Biochemist: The target is the bifunctional transcriptional activator/DNA repair enzyme AdaA from the Terrabacteria group, or possibly one domain of it.

Target sequence: MSRTVEETNRRMLRARDAMDRAYAQPLDVPALARIAHVSPAHFARTFRATFGETPHRYLQRRRVERAMFLLRETDRSVTDICYEVGFGSTGTFSRTFRDIVGRSPRTYRKETAAVNVPTCFTKAWTRPTG

Starting minibinder, 67 residues: MLSKKEIKKIRKFTKKYVKEALKKGKVTYDDYLEALYDFAEENGIDEREAVDAGSEYYIEYVAELSQ

A model of the two together, with the target as the first chain:
Amino acid sequence: MSRTVEETNRRMLRARDAMDRAYAQPLDVPALARIAHVSPAHFARTFRATFGETPHRYLQRRRVERAMFLLRETDRSVTDICYEVGFGSTGTFSRTFRDIVGRSPRTYRKETAAVNVPTCFTKAWTRPTG
Amino acid sequence: MLSKKEIKKIRKFTKKYVKEALKKGKVTYDDYLEALYDFAEENGIDEREAVDAGSEYYIEYVAELSQ
Repeated sequence: MSRTVEETNRRMLRARDAMDRAYAQPLDVPALARIAHVSPAHFARTFRATFGETPHRYLQRRRVERAMFLLRETDRSVTDICYEVGFGSTGTFSRTFRDIVGRSPRTYRKETAAVNVPTCFTKAWTRPTG
Repeated sequence: MLSKKEIKKIRKFTKKYVKEALKKGKVTYDDYLEALYDFAEENGIDEREAVDAGSEYYIEYVAELSQ
């Protein structure tokens, strides 16, 4: 791996770390491009070359991973979770979640709740969902 | 994998979308993504691949057309 590629990879890792810290915020491409020392127009291409997926796809996956956790571990509404993890609309959230997970957020919650109930009697007694 | 024809459709759609959104003063990825999902469905393009390609083009065109 050439020195220039290694430098690009290190800078792109720093940009991705910034995305991880702020996954619930809109993607700030100019700021990330500055970290990566690439133009904003080339940022997505360089990111995909480095990590194998586009910046928005990566961000969506991180947001969905967080949403999956919240759907399993809380009784918060699908709508509240959608906005907490950084989606701008419930329509986009549902379609993106289905695209990544293979089912709607509501169905995902139902299916994981069904799996968890038989093995976690003590947790089932703390709060009826309703 | 997207064909060259499908890629051209997505680039054209995305450039047009960003131009229109900039005129309205509101360019958000969520709104674009909703439109892109609809576009992919209407054109028989795989939604996952369309999003992967389109998100790249969206960033490129926003940067280029906002200068």

Where do they meet?

Structural biologist: All the structures and binding effects here come from computation, and none is measured. The binder's second helix lies against target Gly88, Thr92 and Arg95. Its third runs from target Asp99 past Arg57 and His56 to a nonpolar patch around Val29 and Ala44, bordered by Arg45 and Arg48.

Biochemist: The first mutant of the binder combines Y37G and R48K. What happens?

Structural biologist: Binder Tyr37 rests on target Arg95, while binder Arg48 forms a salt bridge and a hydrogen bond with target Asp99, close to the like charge of Arg57. The pair is predicted to diminish binding. No reliable pose emerges, so lost ring packing is only a possible cause.

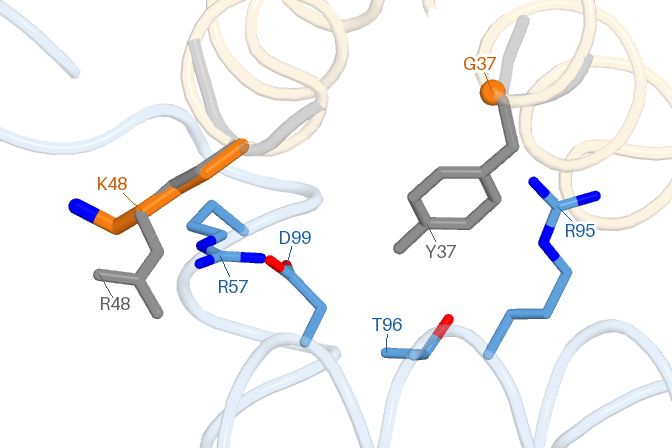
Y37G and R48K laid onto the earlier pose near target Arg57, Arg95 and Asp99, with old side chains gray, new ones orange and target residues blue. The close-ups each come from a single predicted structure, whose polar contacts are dashed; a bond that most other predictions lack is treated as absent in the text.

Biochemist: What about S55Q, in the third helix?

Structural biologist: The serine hydrogen-bonds to target Thr54 and touches His56. Predicted affinity is lower. The mutant's placement is uncertain, but glutamine may be too long for this spot.

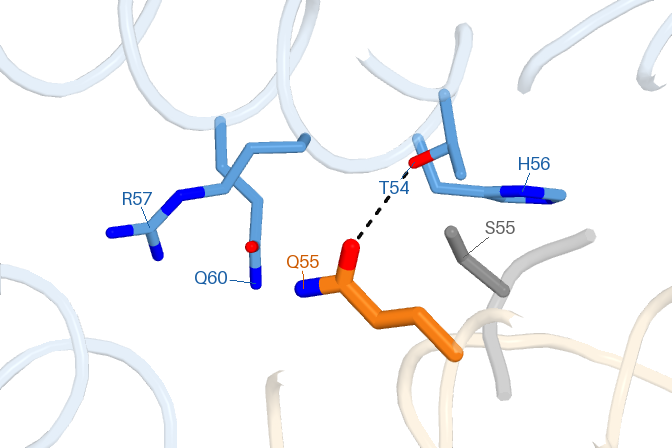
S55Q beside target Thr54, His56, Arg57 and Gln60.

Biochemist: And D38E, which lengthens an acid paired with target Arg95?

Structural biologist: Predicted binding is essentially unchanged, and the edit is not kept. Glutamate only grazes Arg95. The bridge may be dispensable because binder Glu41 and Glu47 also pair with that arginine.

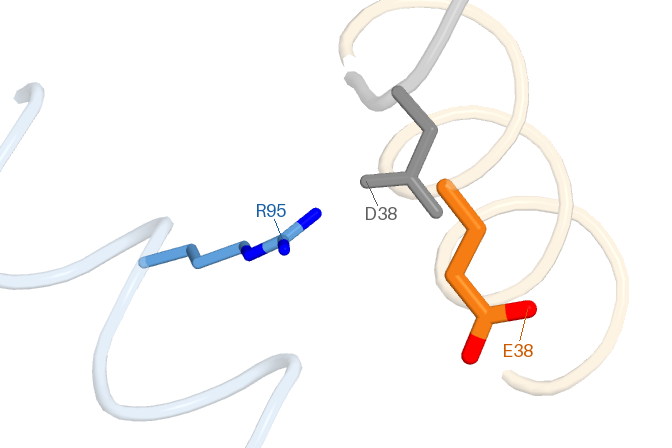
D38E beside target Arg95.

Biochemist: What does Y37N do, replacing the ring on target Arg95 with a small amide?

Structural biologist: This mutant is less likely to bind, by the model. It has no dependable pose, though I suspect asparagine cannot match the broad face a ring offers arginine.

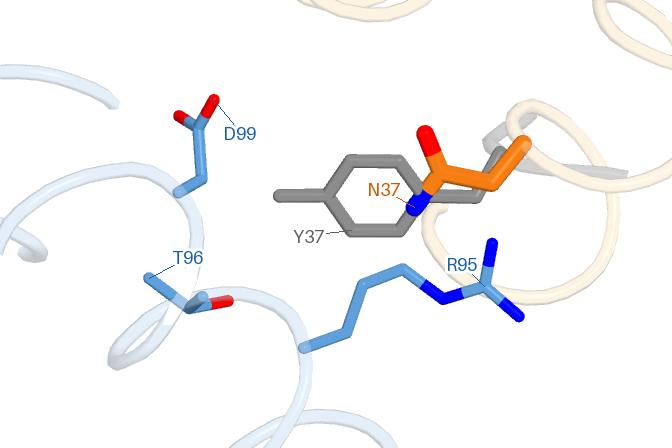
Y37N near target Arg95, Thr96 and Asp99.

Biochemist: How about E34M with E64K?

Structural biologist: Binder Glu34 skims target Gly91, Thr92 and Arg95, and binder Glu64 skims target Ala41. Predicted binding is about the same. The new contacts cannot be assigned with confidence, and the starting sequence remains the working design.

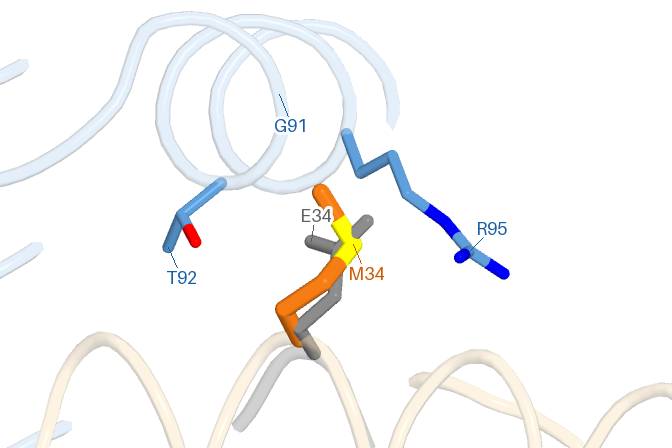
E34M near target Gly91, Thr92 and Arg95.

Biochemist: And R48E with I59V?

Structural biologist: Binder Arg48 pairs with target Asp99, and binder Ile59 nestles among target Val29, Ala44, Pro55 and His56. Predicted binding is reduced. With no trustworthy pose, I can only suggest that glutamate repels Asp99, that valine underfills the patch, or both.

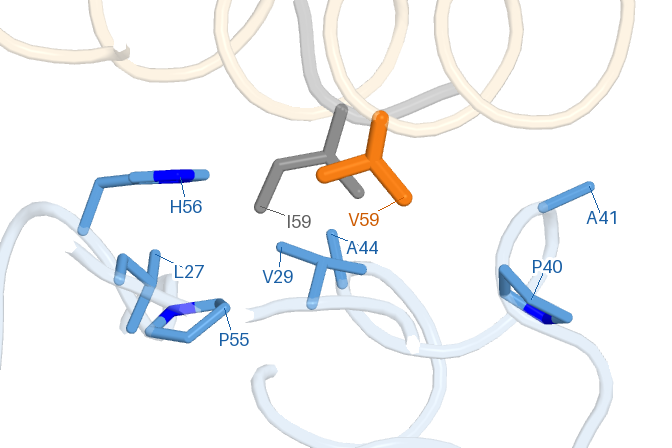
I59V among target Val29, Ala44, Pro55 and His56.

Biochemist: What comes of Y29F with E47S?

Structural biologist: Binder Tyr29 lies against target His56, and binder Glu47 bridges to target Arg95. Together the edits are predicted to boost binding, and both enter the working design. Phenylalanine keeps the His56 contact, while binder Ser47 and Tyr37 now hydrogen-bond to target Asp99. Binder Arg48 trades its Asp99 salt bridge for packing, and its backbone bonds to target Arg57. Replacing an acid near Asp99 with a hydrogen-bond donor plausibly helps, but this mutant cannot separate the edits.

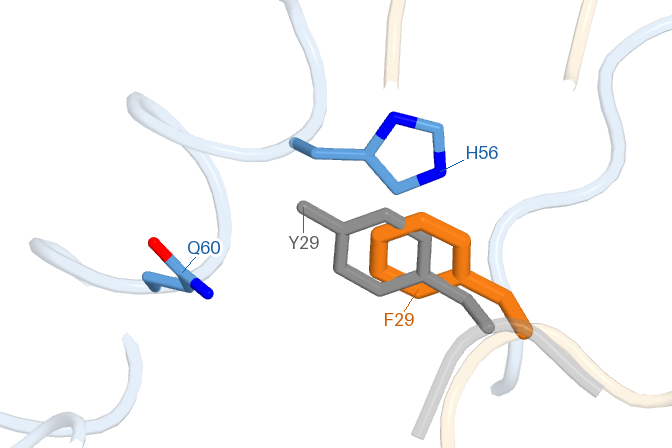
Y29F beside target His56 and Gln60.

Biochemist: E60D shortens an acid that leans on target Arg45 and forms a salt bridge with it. How does that fare?

Structural biologist: Predicted affinity is lower than for the working design. Aspartate hardly contacts Arg45, so the charge probably needs glutamate's reach.

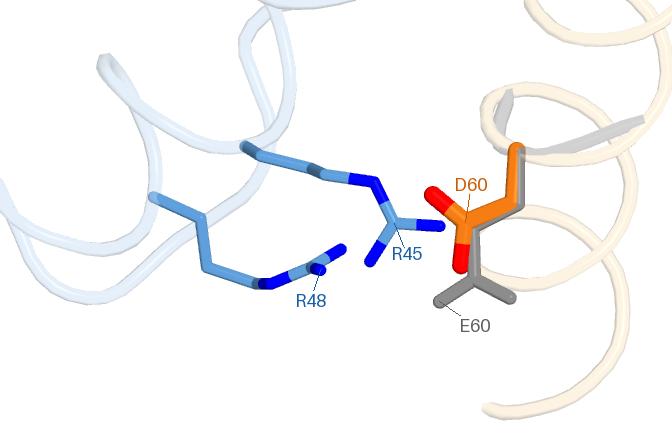
E60D near target Arg45 and Arg48, with the old binder laid onto the new pose.

Biochemist: What about R48V with E56M?

Structural biologist: Binder Arg48 contacts target Arg57 and Asp99. Binder Glu56 rests on target Arg45 and pairs with the target's own Arg48. Predicted binding is greatly improved, and this becomes the working design. Valine sits against Asp99, while methionine spreads across target Ala44, Arg45, Arg48 and Thr54. Binder Tyr37 also gains a hydrogen bond to the backbone of target Thr96, and binder Ile59 reaches target Pro40. Arginines have nonpolar stems, and covering them may be worth more than an exposed salt bridge, although the credit belongs to the pair.

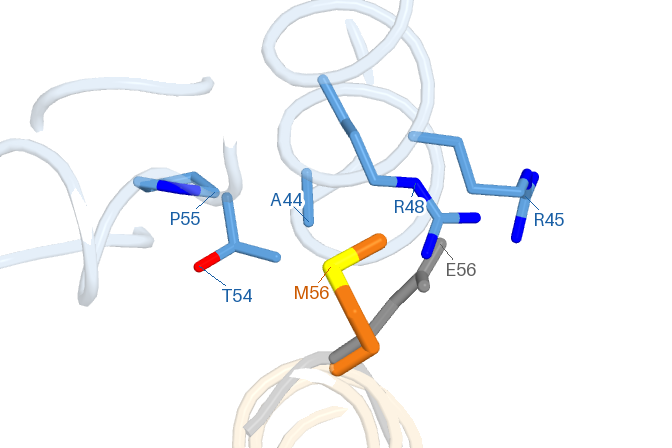
E56M against target Ala44, Arg45, Arg48 and Thr54.

Biochemist: And Y37E together with D38E?

Structural biologist: Binder Tyr37 lies on target Arg95 and hydrogen-bonds to Thr96 and Asp99, while binder Asp38 bridges to Arg95. Predicted affinity is much lower. The new Glu37 pairs with Arg95 and bonds to target Thr92, but Glu38 has no lasting contact, and binder Ser47 loses Asp99. Since D38E alone makes little difference in the starting design, losing the tyrosine is the likelier cause.

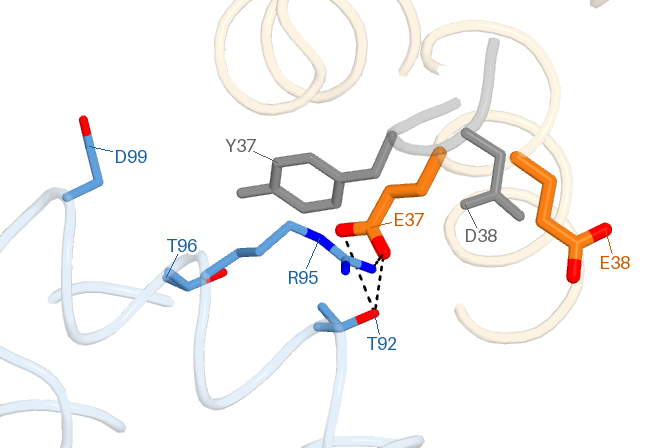
Y37E and D38E near target Thr92, Arg95, Thr96 and Asp99.

Biochemist: What happens with D30N and E34K, both in the second helix?

Structural biologist: Binder Asp30 sits against Gly88 in a target loop, and binder Glu34 brushes target Ser89, Thr92 and Arg95. The mutant is far less likely to bind, by the model. The binder shifts, its Asn30 meets target Pro26, and its Lys34 finds no steady partner. Binder Tyr37 loses hydrogen bonds too. Removing acids may be costly on such an arginine-rich surface.

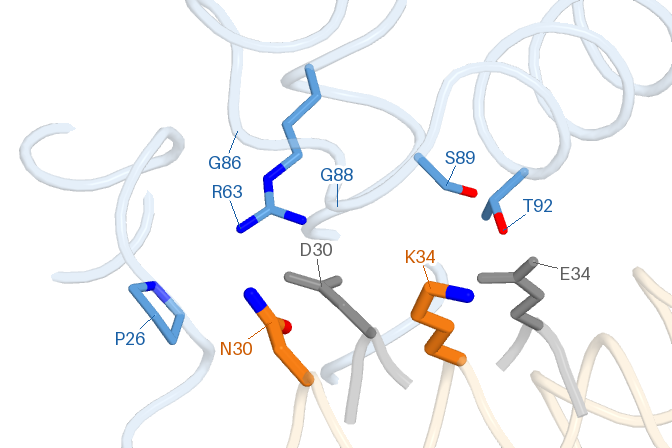
D30N and E34K with target Pro26, Arg63, Gly88 and Thr92.

Biochemist: And D30N alone, at that contact with target Gly88?

Structural biologist: Predicted binding is sharply reduced. Asparagine only skims target Arg63, Gly86 and Gly88, and binder Leu33 and Ser47 lose target Thr92 and Asp99, respectively. The two side chains are similar in size, so aspartate's charge probably matters, perhaps by attracting the loop's backbone amides or Arg63.

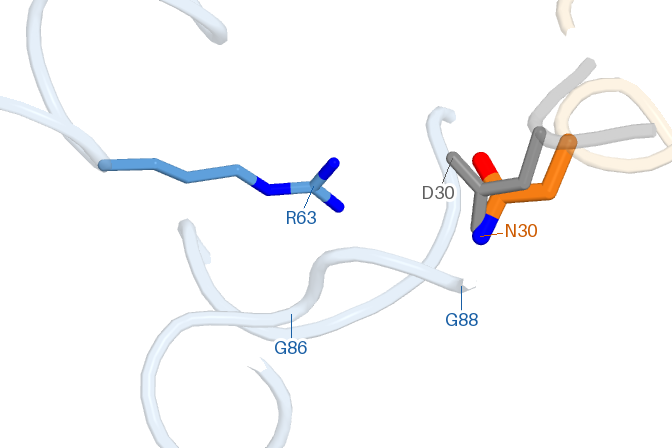
D30N near target Arg63, Gly86 and Gly88.

Biochemist: Then E34K alone, where the acid just brushes the target?

Structural biologist: That is predicted to diminish binding, though less severely. Lysine makes only glancing contact with target Thr92 and Arg95. The contacts don't explain the loss, but repulsion from Arg95 could.

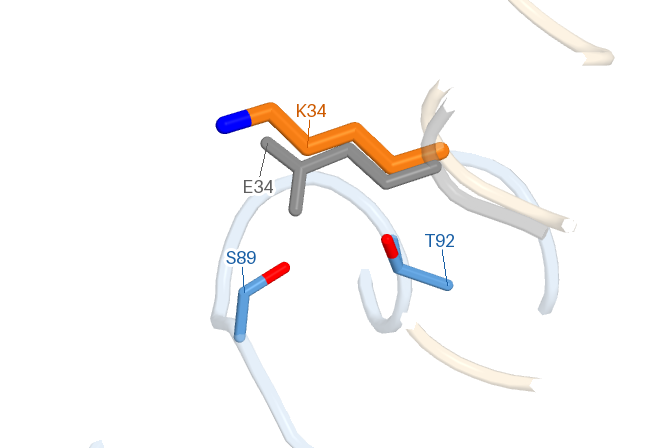
E34K near target Ser89 and Thr92.

Biochemist: What about S47E with M56E?

Structural biologist: Binder Ser47 bonds to target Asp99, and binder Met56 covers target Ala44, Arg45, Arg48 and Thr54. With both glutamates restored, predicted affinity is far lower. No pose is convincing. An acid facing Asp99 and the loss of methionine's packing could each contribute.

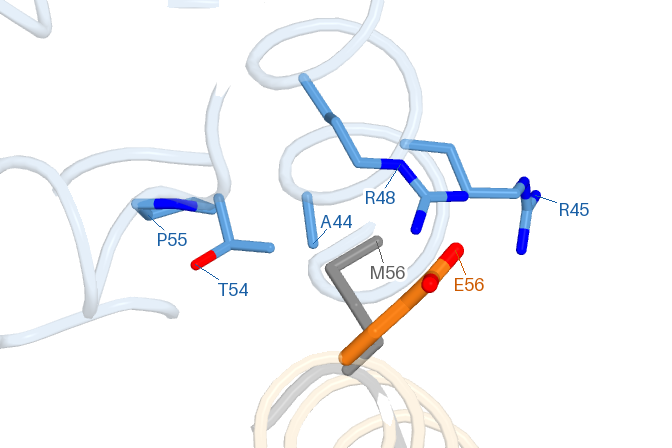
M56E laid onto the earlier pose near target Ala44, Arg45, Arg48 and Thr54.

Biochemist: And Y17F with E41D?

Structural biologist: Binder Tyr17, in the first helix, has no stable target contact, while binder Glu41 pairs with target Arg95. Predicted binding is roughly unchanged, so neither edit is kept. Phenylalanine also stays off the target, and aspartate preserves the salt bridge, suggesting that either acid can serve.

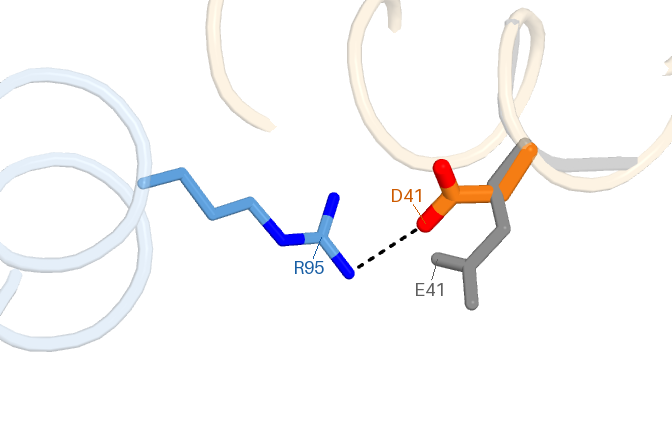
E41D beside target Arg95.

Biochemist: Y57F changes a third-helix residue with no steady target contact. What is the result?

Structural biologist: Predicted affinity is higher, and the edit joins the working design. Phenylalanine has no steady target contact either, although the backbone of binder Val48 gains a hydrogen bond to target Arg57. The helix may settle differently, but direct contacts offer no explanation.

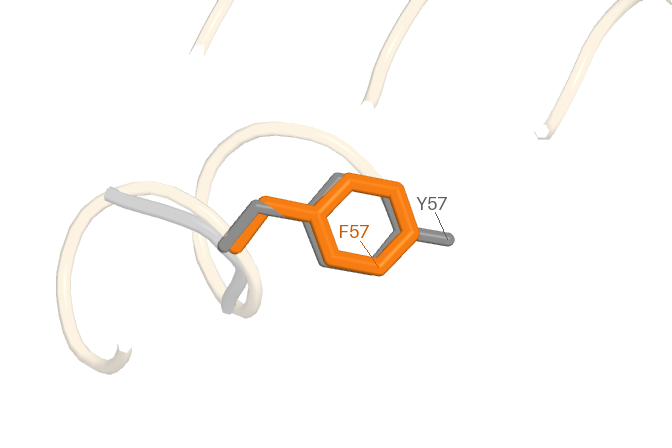
Y57F, with no target residue close enough to be drawn.

Biochemist: What does F29Y do, returning a hydroxyl to the ring on target His56?

Structural biologist: It is predicted to diminish binding greatly. Tyrosine still touches His56, and binder Glu60 gains a bridge to target Arg45, but binder Val48 loses its backbone bond to target Arg57. The hydroxyl may be costly to bury without a partner. This supports a role for Y29F in the earlier gain with E47S.

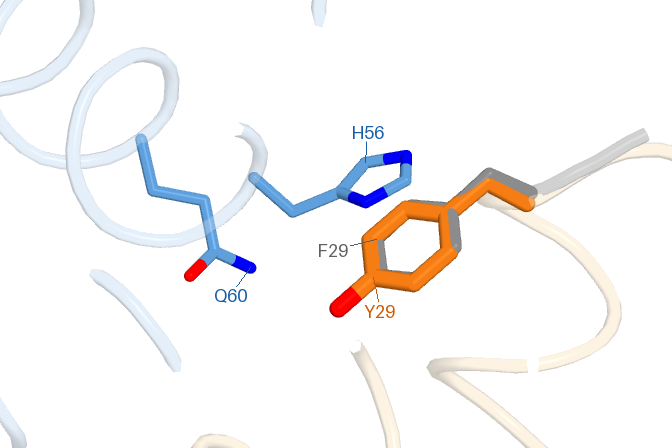
F29Y beside target His56 and Gln60.

Biochemist: How about D52K with I59T?

Structural biologist: Binder Asp52 pairs with target Arg57, and binder Ile59 fits against target Val29, Pro40, Ala44 and His56. The mutant is much less likely to bind, by the model. Lysine has no lasting partner, and threonine keeps Ala44 and bonds to His56 but gives up Val29 and Pro40. Charge reversal and lost nonpolar packing are both plausible causes.

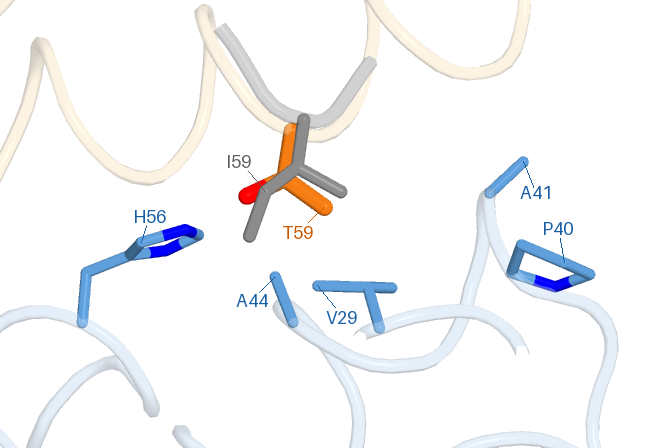
I59T among target Val29, Pro40, Ala44 and His56.

Biochemist: And E41Q with V51Y?

Structural biologist: Binder Glu41 bridges to target Arg95, while binder Val51 scarcely reaches target Arg57 and Gln60. Predicted binding is strongly reduced. Glutamine lets go of Arg95 and the new tyrosine bonds to it, while binder Tyr37 loses its hydrogen bonds to target Thr96. The missing charge or the added bulk might unsettle this region.

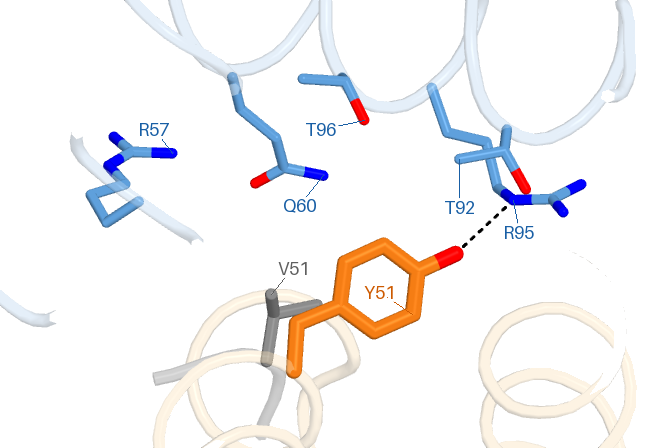
V51Y near target Arg57, Gln60, Arg95 and Thr96.

Biochemist: Which design comes out best overall?

Structural biologist: The one carrying Y29F, E47S, R48V, E56M and Y57F. Its predicted affinity is far higher than the starting design's, and its interface is modelled with confidence.

Final sequence: MLSKKEIKKIRKFTKKYVKEALKKGKVTFDDYLEALYDFAEENGIDSVEAVDAGSMFYIEYVAELSQ

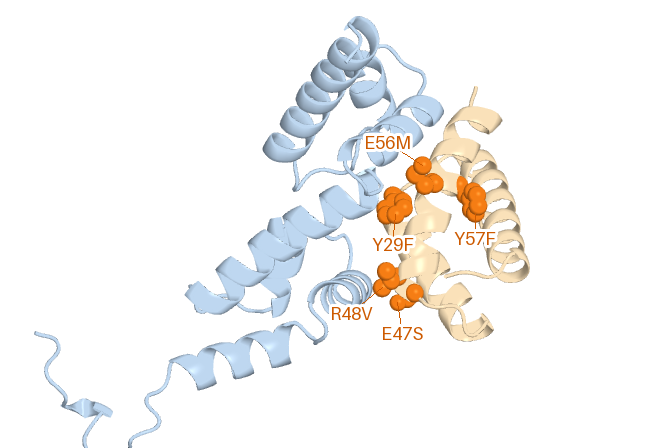
The final complex, with the target pale blue, the binder pale orange and side chains that differ from the start as orange spheres.

Biochemist: So what does this target want from a binder?

Structural biologist: On the binder's second helix, the predictions favor phenylalanine at 29 against target His56, aspartate at 30 by the Gly88 loop, and tyrosine at 37 spanning Arg95, Thr96 and Asp99. An acid of either length at 41 suits target Arg95.

On the third helix, they favor serine at 55 by target His56 and glutamate over aspartate at 60. Phenylalanine at 57 seems to help indirectly. Paired edits also point to serine at 47 and valine at 48 near target Asp99, aspartate at 52 opposite target Arg57, and methionine at 56 and isoleucine at 59 over the patch around target Ala44.

They argue against a hydroxyl on the ring at 29, an amide at 30, 37 or 55, and lysine at 34. Although this surface is rich in arginines, the predictions favor acids only at selected positions, with aromatic and nonpolar packing between them.